Mutating a minibinder against a Chitinophagaceae transcription-repair coupling factor

The starting design was a 90-residue helical minibinder set against a transcription-repair coupling factor from Chitinophagaceae, possibly a single domain of it. All structures were computer models, and every effect on binding was predicted from them rather than measured.

Target sequence: MELKNSFVHHVYFWLKNPESKEDLQKLVEGLQVLSVVKEIKAFHIGKPAPTNREVIDSSYAVSWLNVFETEEDERIYQSHPLHLKFIADYSMLWQKVIVYDSLQF

Starting binder sequence: GQGEEEFEEYYTFEELFETFKRVLRNIGFENFDEDELRKLVRKFLREARKYLKKKLASGEISEKSAEDAFYMMFADFFLKVIKKFKKKQQ

The binder rested on a largely helical surface. Its first helix lay against the target's Gln32, Val36 and Phe43, with binder Tyr11 reaching from a loop to target Lys38. Its third helix covered the target's Val33, Val36, His80, Pro81, Leu82 and Lys85. Salt bridges joined binder Asp76 to target Lys85 and binder Lys86 to target Glu29. Each trial mutated the reference, meaning the best binder so far.

Trial 1 was Thr19→Asn, in the first helix. With this mutation included, the binder was predicted to outbind the starting design. Threonine had packed against the target's Val36, whereas the asparagine amide hydrogen-bonded to that residue's backbone. Binder Arg22 also gained a hydrogen bond, to the backbone of target Ser35. These polar contacts plausibly accounted for the gain, and the variant became the reference.

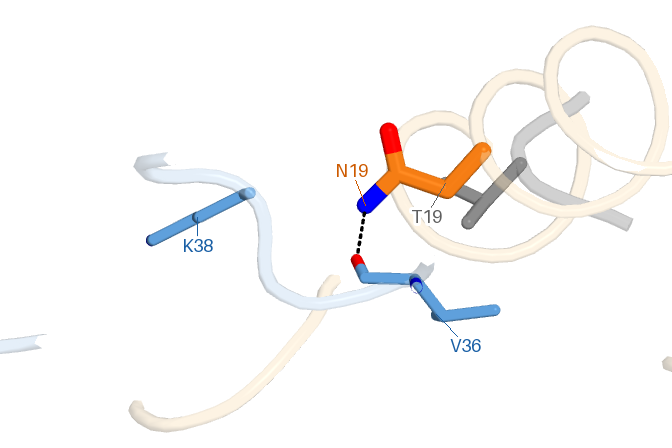
Thr19→Asn beside target Val36 and Lys38, with the old side chain in gray, the new one in orange and target residues in blue. In every panel, a dashed line is a polar contact in that particular model; the discussion ignores those that don't recur across predictions.

Trial 2 placed Val23→Ile one turn along the same helix, which was predicted to strengthen binding. Valine had touched the target's Ser35, Val36 and Phe43; the larger isoleucine lay against target Gln32 instead. Binder Arg22 now hydrogen-bonded to the Ser35 side chain rather than its backbone and took over the Phe43 contact from binder Asn26. The backbone of binder Tyr10 bonded to target Lys38, while binder Asn19 lost its hydrogen bond. The benefit may have come from this wider resettling. Ile23 was kept.

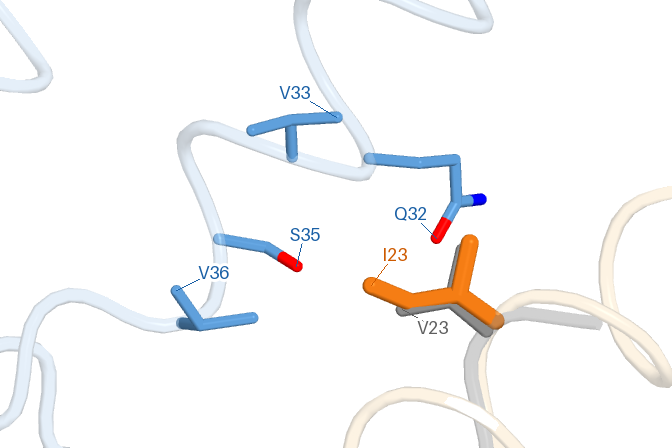
Val23→Ile with target Gln32, Val33, Ser35 and Val36, the old binder laid onto the new pose.

Trial 3 was Ala75→Leu, in the third helix. The variant's predicted engagement with the target faded. Both side chains packed against the target's Lys85, but with leucine present, binder Asp76 lost its salt bridge to that lysine and binder Asp68 left target Pro81. The extra bulk probably disturbed the fit around Lys85, and alanine stayed.

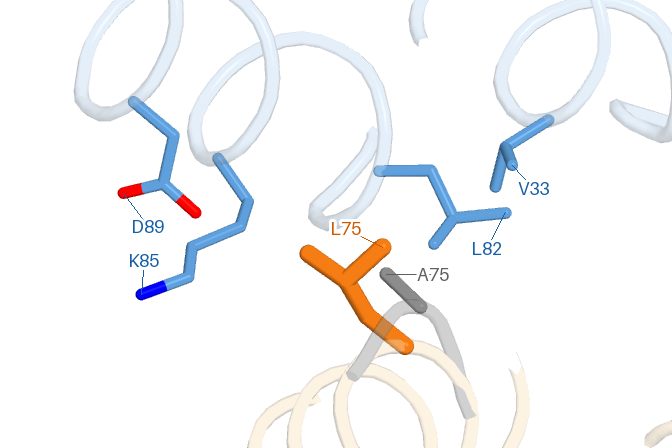
Ala75→Leu among target Val33, Leu82, Lys85 and Asp89.

Trial 4 tested Asn19→Ser, which, per the model, probably left recognition of the target intact. Asparagine by now only packed against the target's Val36, and the shorter serine scarcely reached it. That packing appeared to matter little, as another small polar residue served about as well. The reference kept Asn19.

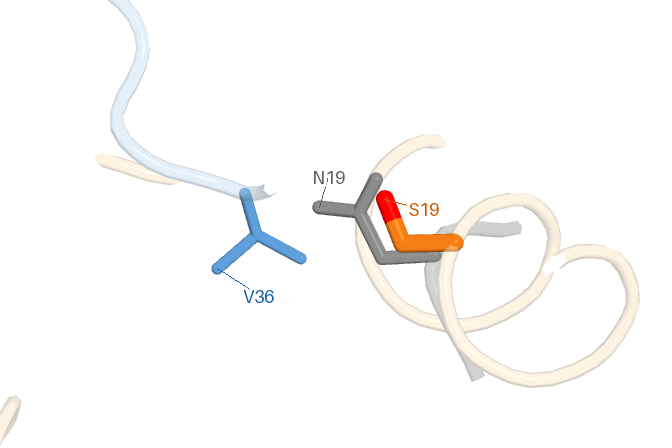
Asn19→Ser next to target Val36.

Trial 5 was Asp68→Gly, in the third helix. With it, the binder was expected to track the reference closely. Aspartate had rested on the target's Pro81, and glycine, having no side chain, made only a faint contact. The aspartate therefore seemed to contribute little, but the mutation offered no advantage and was not kept.

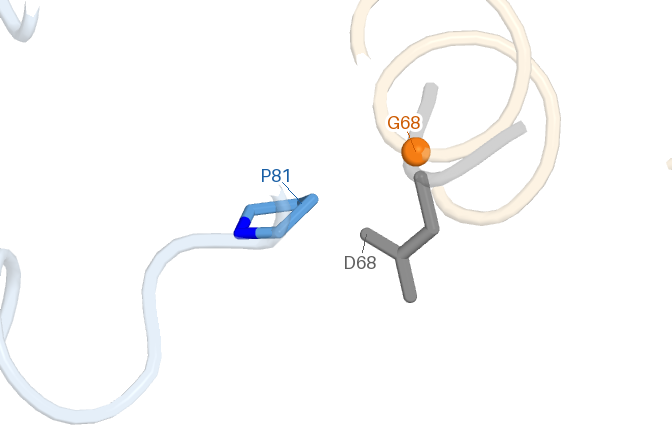
Asp68→Gly next to target Pro81.

Trial 6 put Asn26→Leu in the first helix, which was predicted to weaken binding greatly. Asparagine had both packed against the target's Gln32 and hydrogen-bonded to it. The variant could not be placed on the target with confidence, so its contacts were unknown. Leucine is similar in size but has no amide, suggesting that Gln32 needed a polar partner here. Asn26 stayed.

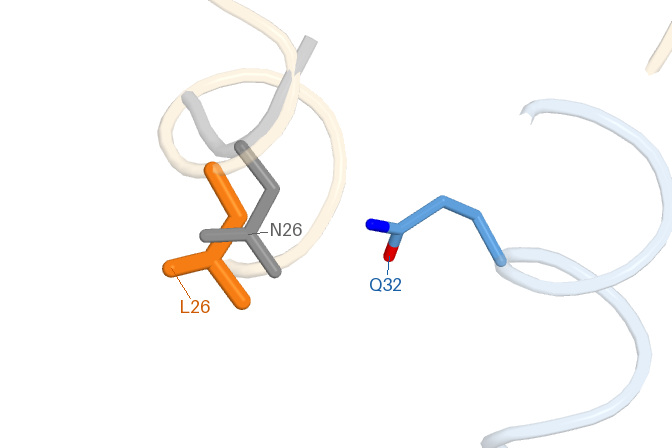
Asn26→Leu at target Gln32, the variant laid onto the earlier design's pose.

Trial 7 was Tyr71→Asp, in the third helix, and the variant's computed engagement with the target declined. The tyrosine ring had spanned the target's His80, Pro81 and Leu82. Aspartate retained His80 and Leu82 but lost Pro81, and binder Tyr11 lost a hydrogen bond to the backbone of target Val36. A short, charged side chain was probably a poor cover for this largely nonpolar patch. The mutation was dropped.

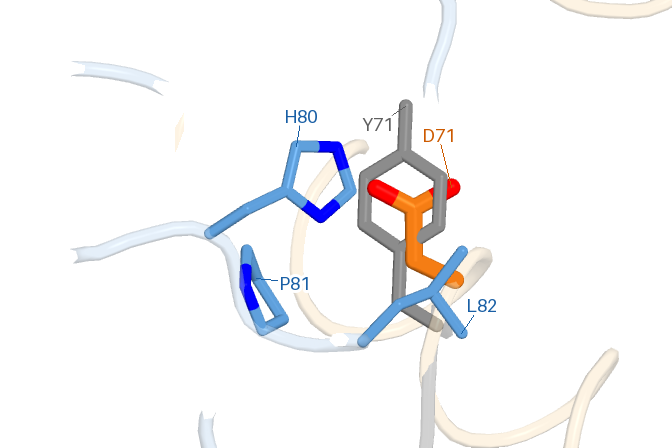
Tyr71→Asp against target His80, Pro81 and Leu82.

Trial 8 combined Tyr10→Val + Ile27→Ala + Tyr71→Lys + Lys86→Glu. Per the model, the set probably impaired recognition severely, and no reliable pose emerged. In the reference, the Tyr10 backbone had bonded to target Lys38, Ile27 had brushed target Gln32, Tyr71 had covered the patch around target Pro81, and Lys86 had paired with target Glu29. Charging position 71 and setting glutamate opposite glutamate were both plausible causes, but neither was isolated. None of the mutations was kept.

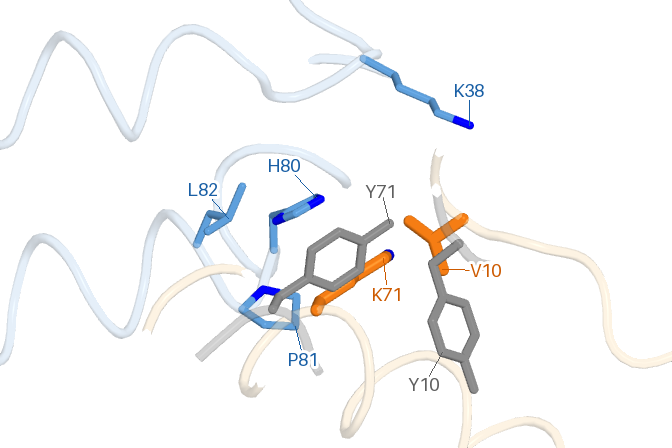
Tyr71→Lys and Tyr10→Val with target Lys38, His80, Pro81 and Leu82.

Trial 9 was Tyr71→Ile. With this mutation, the binder was predicted to stay level with the reference. Isoleucine touched the target's His80, Pro81 and Leu82, as tyrosine had. Binder Tyr10 gained hydrogen bonds to target His80 and the backbone of target Lys38, and packed on that lysine, while binder Phe74 left target Val36. Compared with the aspartate result, this suggested that the patch needed nonpolar cover, though not necessarily a ring. The reference retained Tyr71.

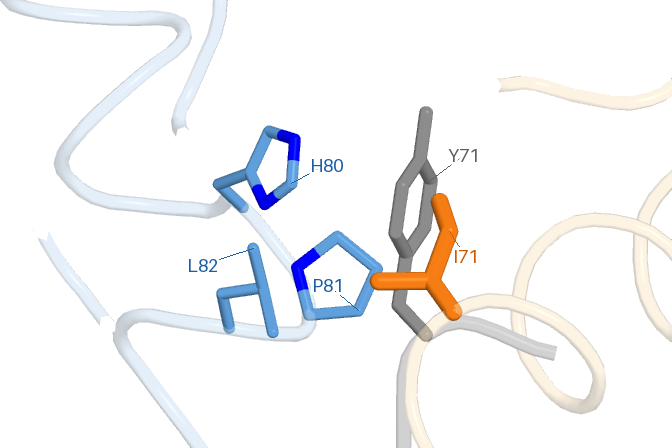
Tyr71→Ile against target His80, Pro81 and Leu82.

Trial 10 put Leu79→Tyr in the third helix, which left predicted binding about as it was. Leucine had only grazed the target's Tyr90, whereas the larger tyrosine packed against both Tyr90 and target Val33. There was evidently room for a ring, but the contacts did not explain why the added packing brought no gain. Leu79 remained.

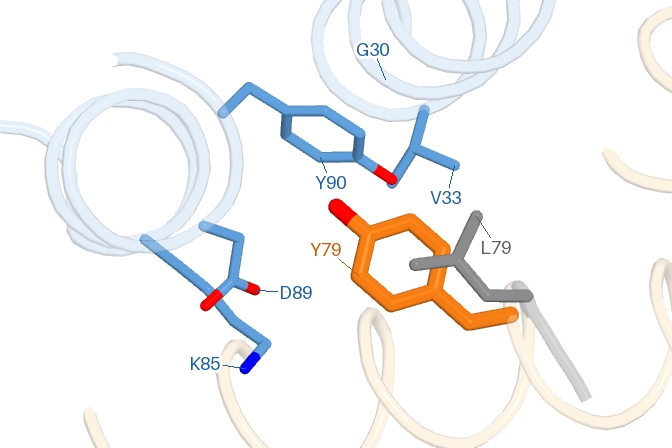
Leu79→Tyr among target Gly30, Val33, Lys85, Asp89 and Tyr90.

Trial 11 was Tyr11→Met, in the loop before the first helix. The variant's modelled engagement with the target intensified. Tyrosine had hydrogen-bonded to the backbone of the target's Val36 and leaned on target Lys38. Methionine gave up those contacts and packed against Val36 itself. A flexible, nonpolar side chain may have suited the valine well enough to outweigh the lost bond. Met11 entered the reference.

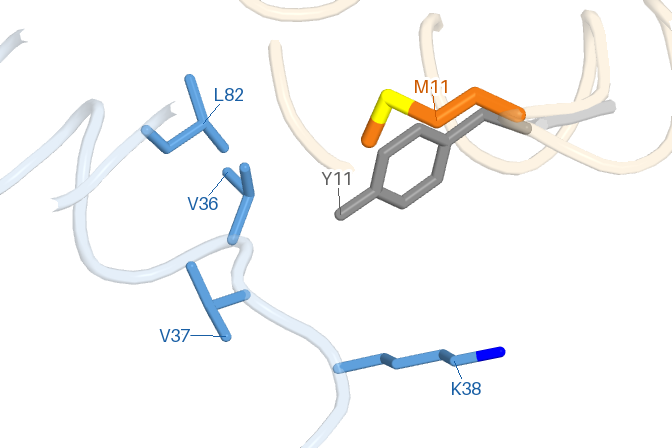
Tyr11→Met near target Val36, Val37, Lys38 and Leu82.

Trial 12 tested Ile23→Leu, which, per the model, probably impaired recognition of the target. Leucine kept isoleucine's contact with the target's Gln32 and added target Val36, so lost contacts could not explain the decline. With isoleucine favored over both the smaller valine and its own isomer, size and branching may each have mattered. Ile23 stayed.

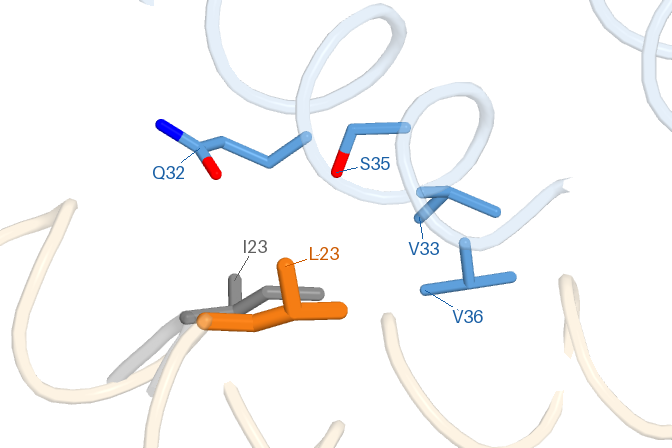
Ile23→Leu with target Gln32, Val33, Ser35 and Val36.

Trial 13 was Ala75→Arg. With it included, the binder was predicted to underperform the reference. Arginine packed on the target's Lys85, as alanine had, and formed a salt bridge with target Asp89, but it also brought positive charge close to the lysine. Binder Met72 gained contact with target Leu82. Binder Asp76 lost its unfavorable closeness to Asp89 and, as with leucine at 75, its bridge to Lys85. The shared loss suggested that bulk here interfered with that pair. Ala75 was retained.

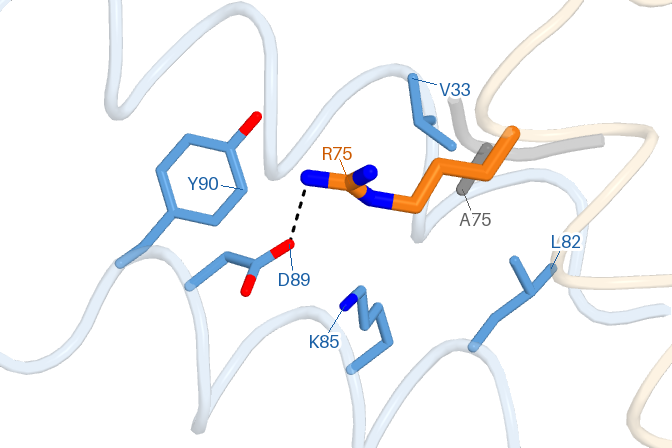
Ala75→Arg among target Val33, Leu82, Lys85, Asp89 and Tyr90.

Trial 14 introduced Ala57→Lys in the second helix, leaving predicted binding essentially unchanged. Neither residue made a persistent contact with the target, so the added charge presumably had nothing there to attract or repel. The mutation was not carried forward.

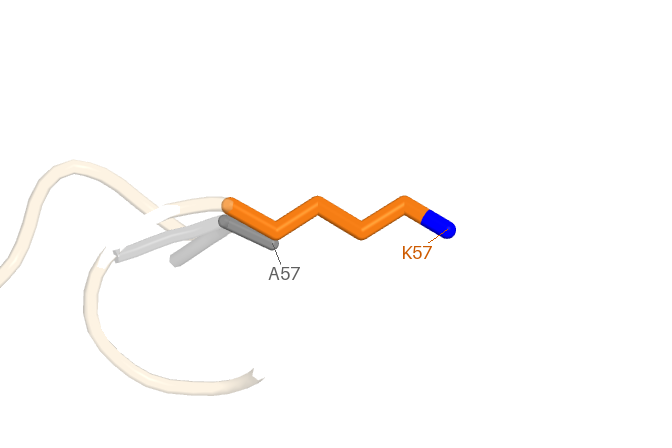
Ala57→Lys, with no target residue close enough to be drawn.

Trial 15 was Phe78→Met, in the third helix, and the variant's computed engagement with the target increased. Both residues packed against the target's Val33, so the contacts alone gave no reason for the gain. The slender, flexible methionine may have settled more easily than a rigid ring. This variant became the reference.

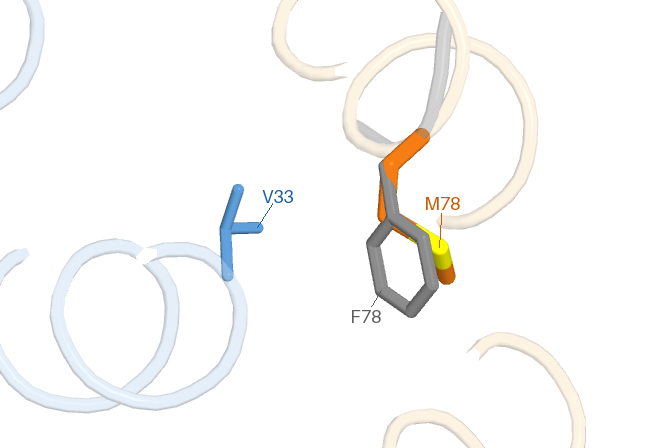
Phe78→Met against target Val33.

Trial 16 tested Met78→Leu, which, per the model, probably reduced recognition of the target. Leucine also packed against the target's Val33, and binder Leu79 gained a contact there, so the contacts again left the outcome unexplained. Methionine's advantage over both phenylalanine and leucine hinted at a preference for an unbranched chain. Met78 stayed.

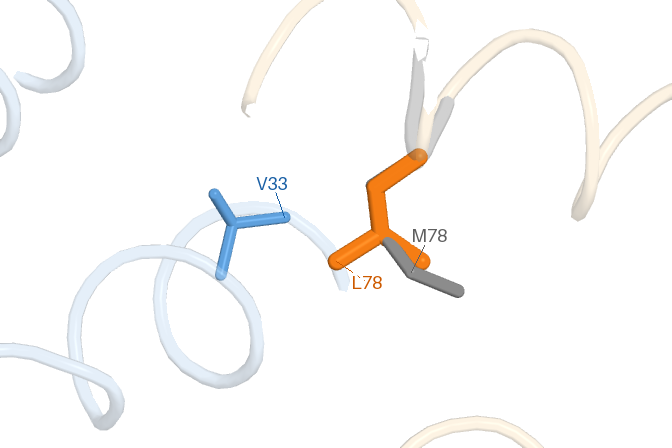
Met78→Leu against target Val33.

Trial 17 combined Ile23→Gly + Ala75→Asp + Leu79→Val + Ile82→Val. With these included, the binder was predicted to fall far below the reference, and its position on the target was uncertain. Ile23 had packed on target Gln32 and Ala75 on target Lys85; Leu79 had lightly touched target Val33 and Tyr90, and Ile82 target Glu29. The set trimmed nonpolar side chains, put a helix-destabilizing glycine in the first helix and added charge at 75. Any of these could have contributed, and all were discarded.

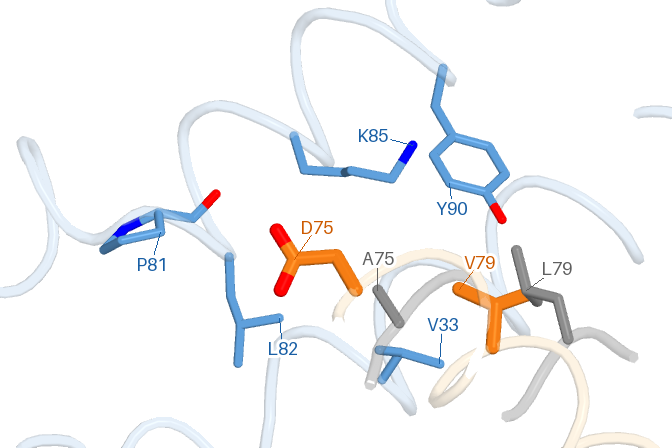
Ala75→Asp and Leu79→Val with target Val33, Pro81, Leu82, Lys85 and Tyr90.

Trial 18 combined Phe20→Ala + Phe32→Tyr + Leu79→Ile + Lys86→Arg in the binder, together predicted to strengthen binding. Binder positions 20, in the first helix, and 32, in a loop, had no lasting target contact before or after. Ile79 lightly touched the target's Val33 and Tyr90, like leucine, and also Glu29. Arg86 preserved the salt bridge to Glu29. Binder Ile23, Ile27 and Ile82 gained packing on target Val33, Gln32 and Glu29, respectively, while binder Met11 left target Val36 and binder Met78 left Val33. The interface may have reseated more favorably, but no single mutation could be credited. The whole set was kept.

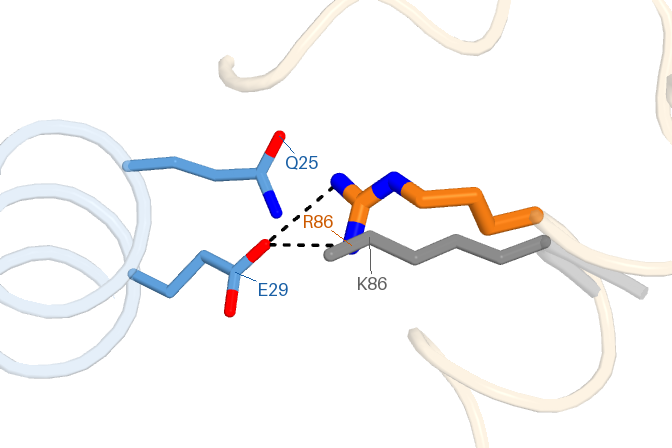
Lys86→Arg near target Gln25 and Glu29.

That variant was the best overall, with a confidently modelled interface and far better predicted binding than the start. It carried Tyr11→Met + Thr19→Asn + Phe20→Ala + Val23→Ile + Phe32→Tyr + Phe78→Met + Leu79→Ile + Lys86→Arg.

Final binder sequence: GQGEEEFEEYMTFEELFENAKRILRNIGFENYDEDELRKLVRKFLREARKYLKKKLASGEISEKSAEDAFYMMFADFMIKVIKKFRKKQQ

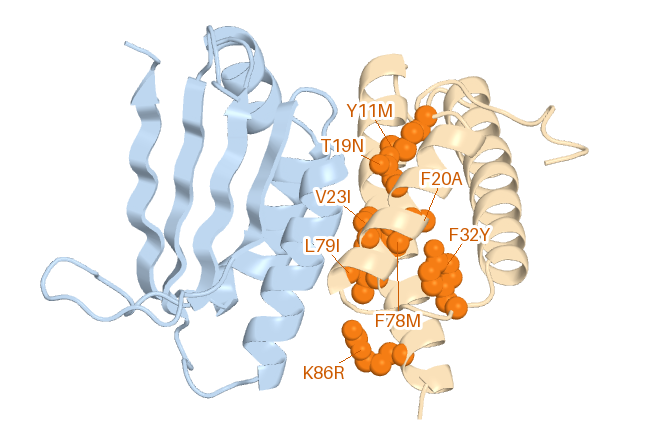
The final complex, with the target in pale blue, the binder in pale orange and side chains that differ from the start as orange spheres.

For this target, the predictions favored a first helix presenting isoleucine at 23 to the target's Gln32 and Val33, and asparagine at 26 to hydrogen-bond with Gln32. A small polar residue suited position 19, and binder Arg22 held the target's Ser35 and Phe43. On the third helix they favored nonpolar bulk at 71 over the target's His80, Pro81 and Leu82, and alanine at 75, leaving binder Asp76 paired with target Lys85. Every improved design kept a positive charge at 86 opposite target Glu29. Methionine was preferred at 11 and 78, although neither held its target contact in the final model, while positions 57, 68 and 79 tolerated the single changes tried. The predictions argued against leucine at 23, 26 or 78, aspartate at 71 and large side chains at 75, and additional contacts did not by themselves mean better predicted binding.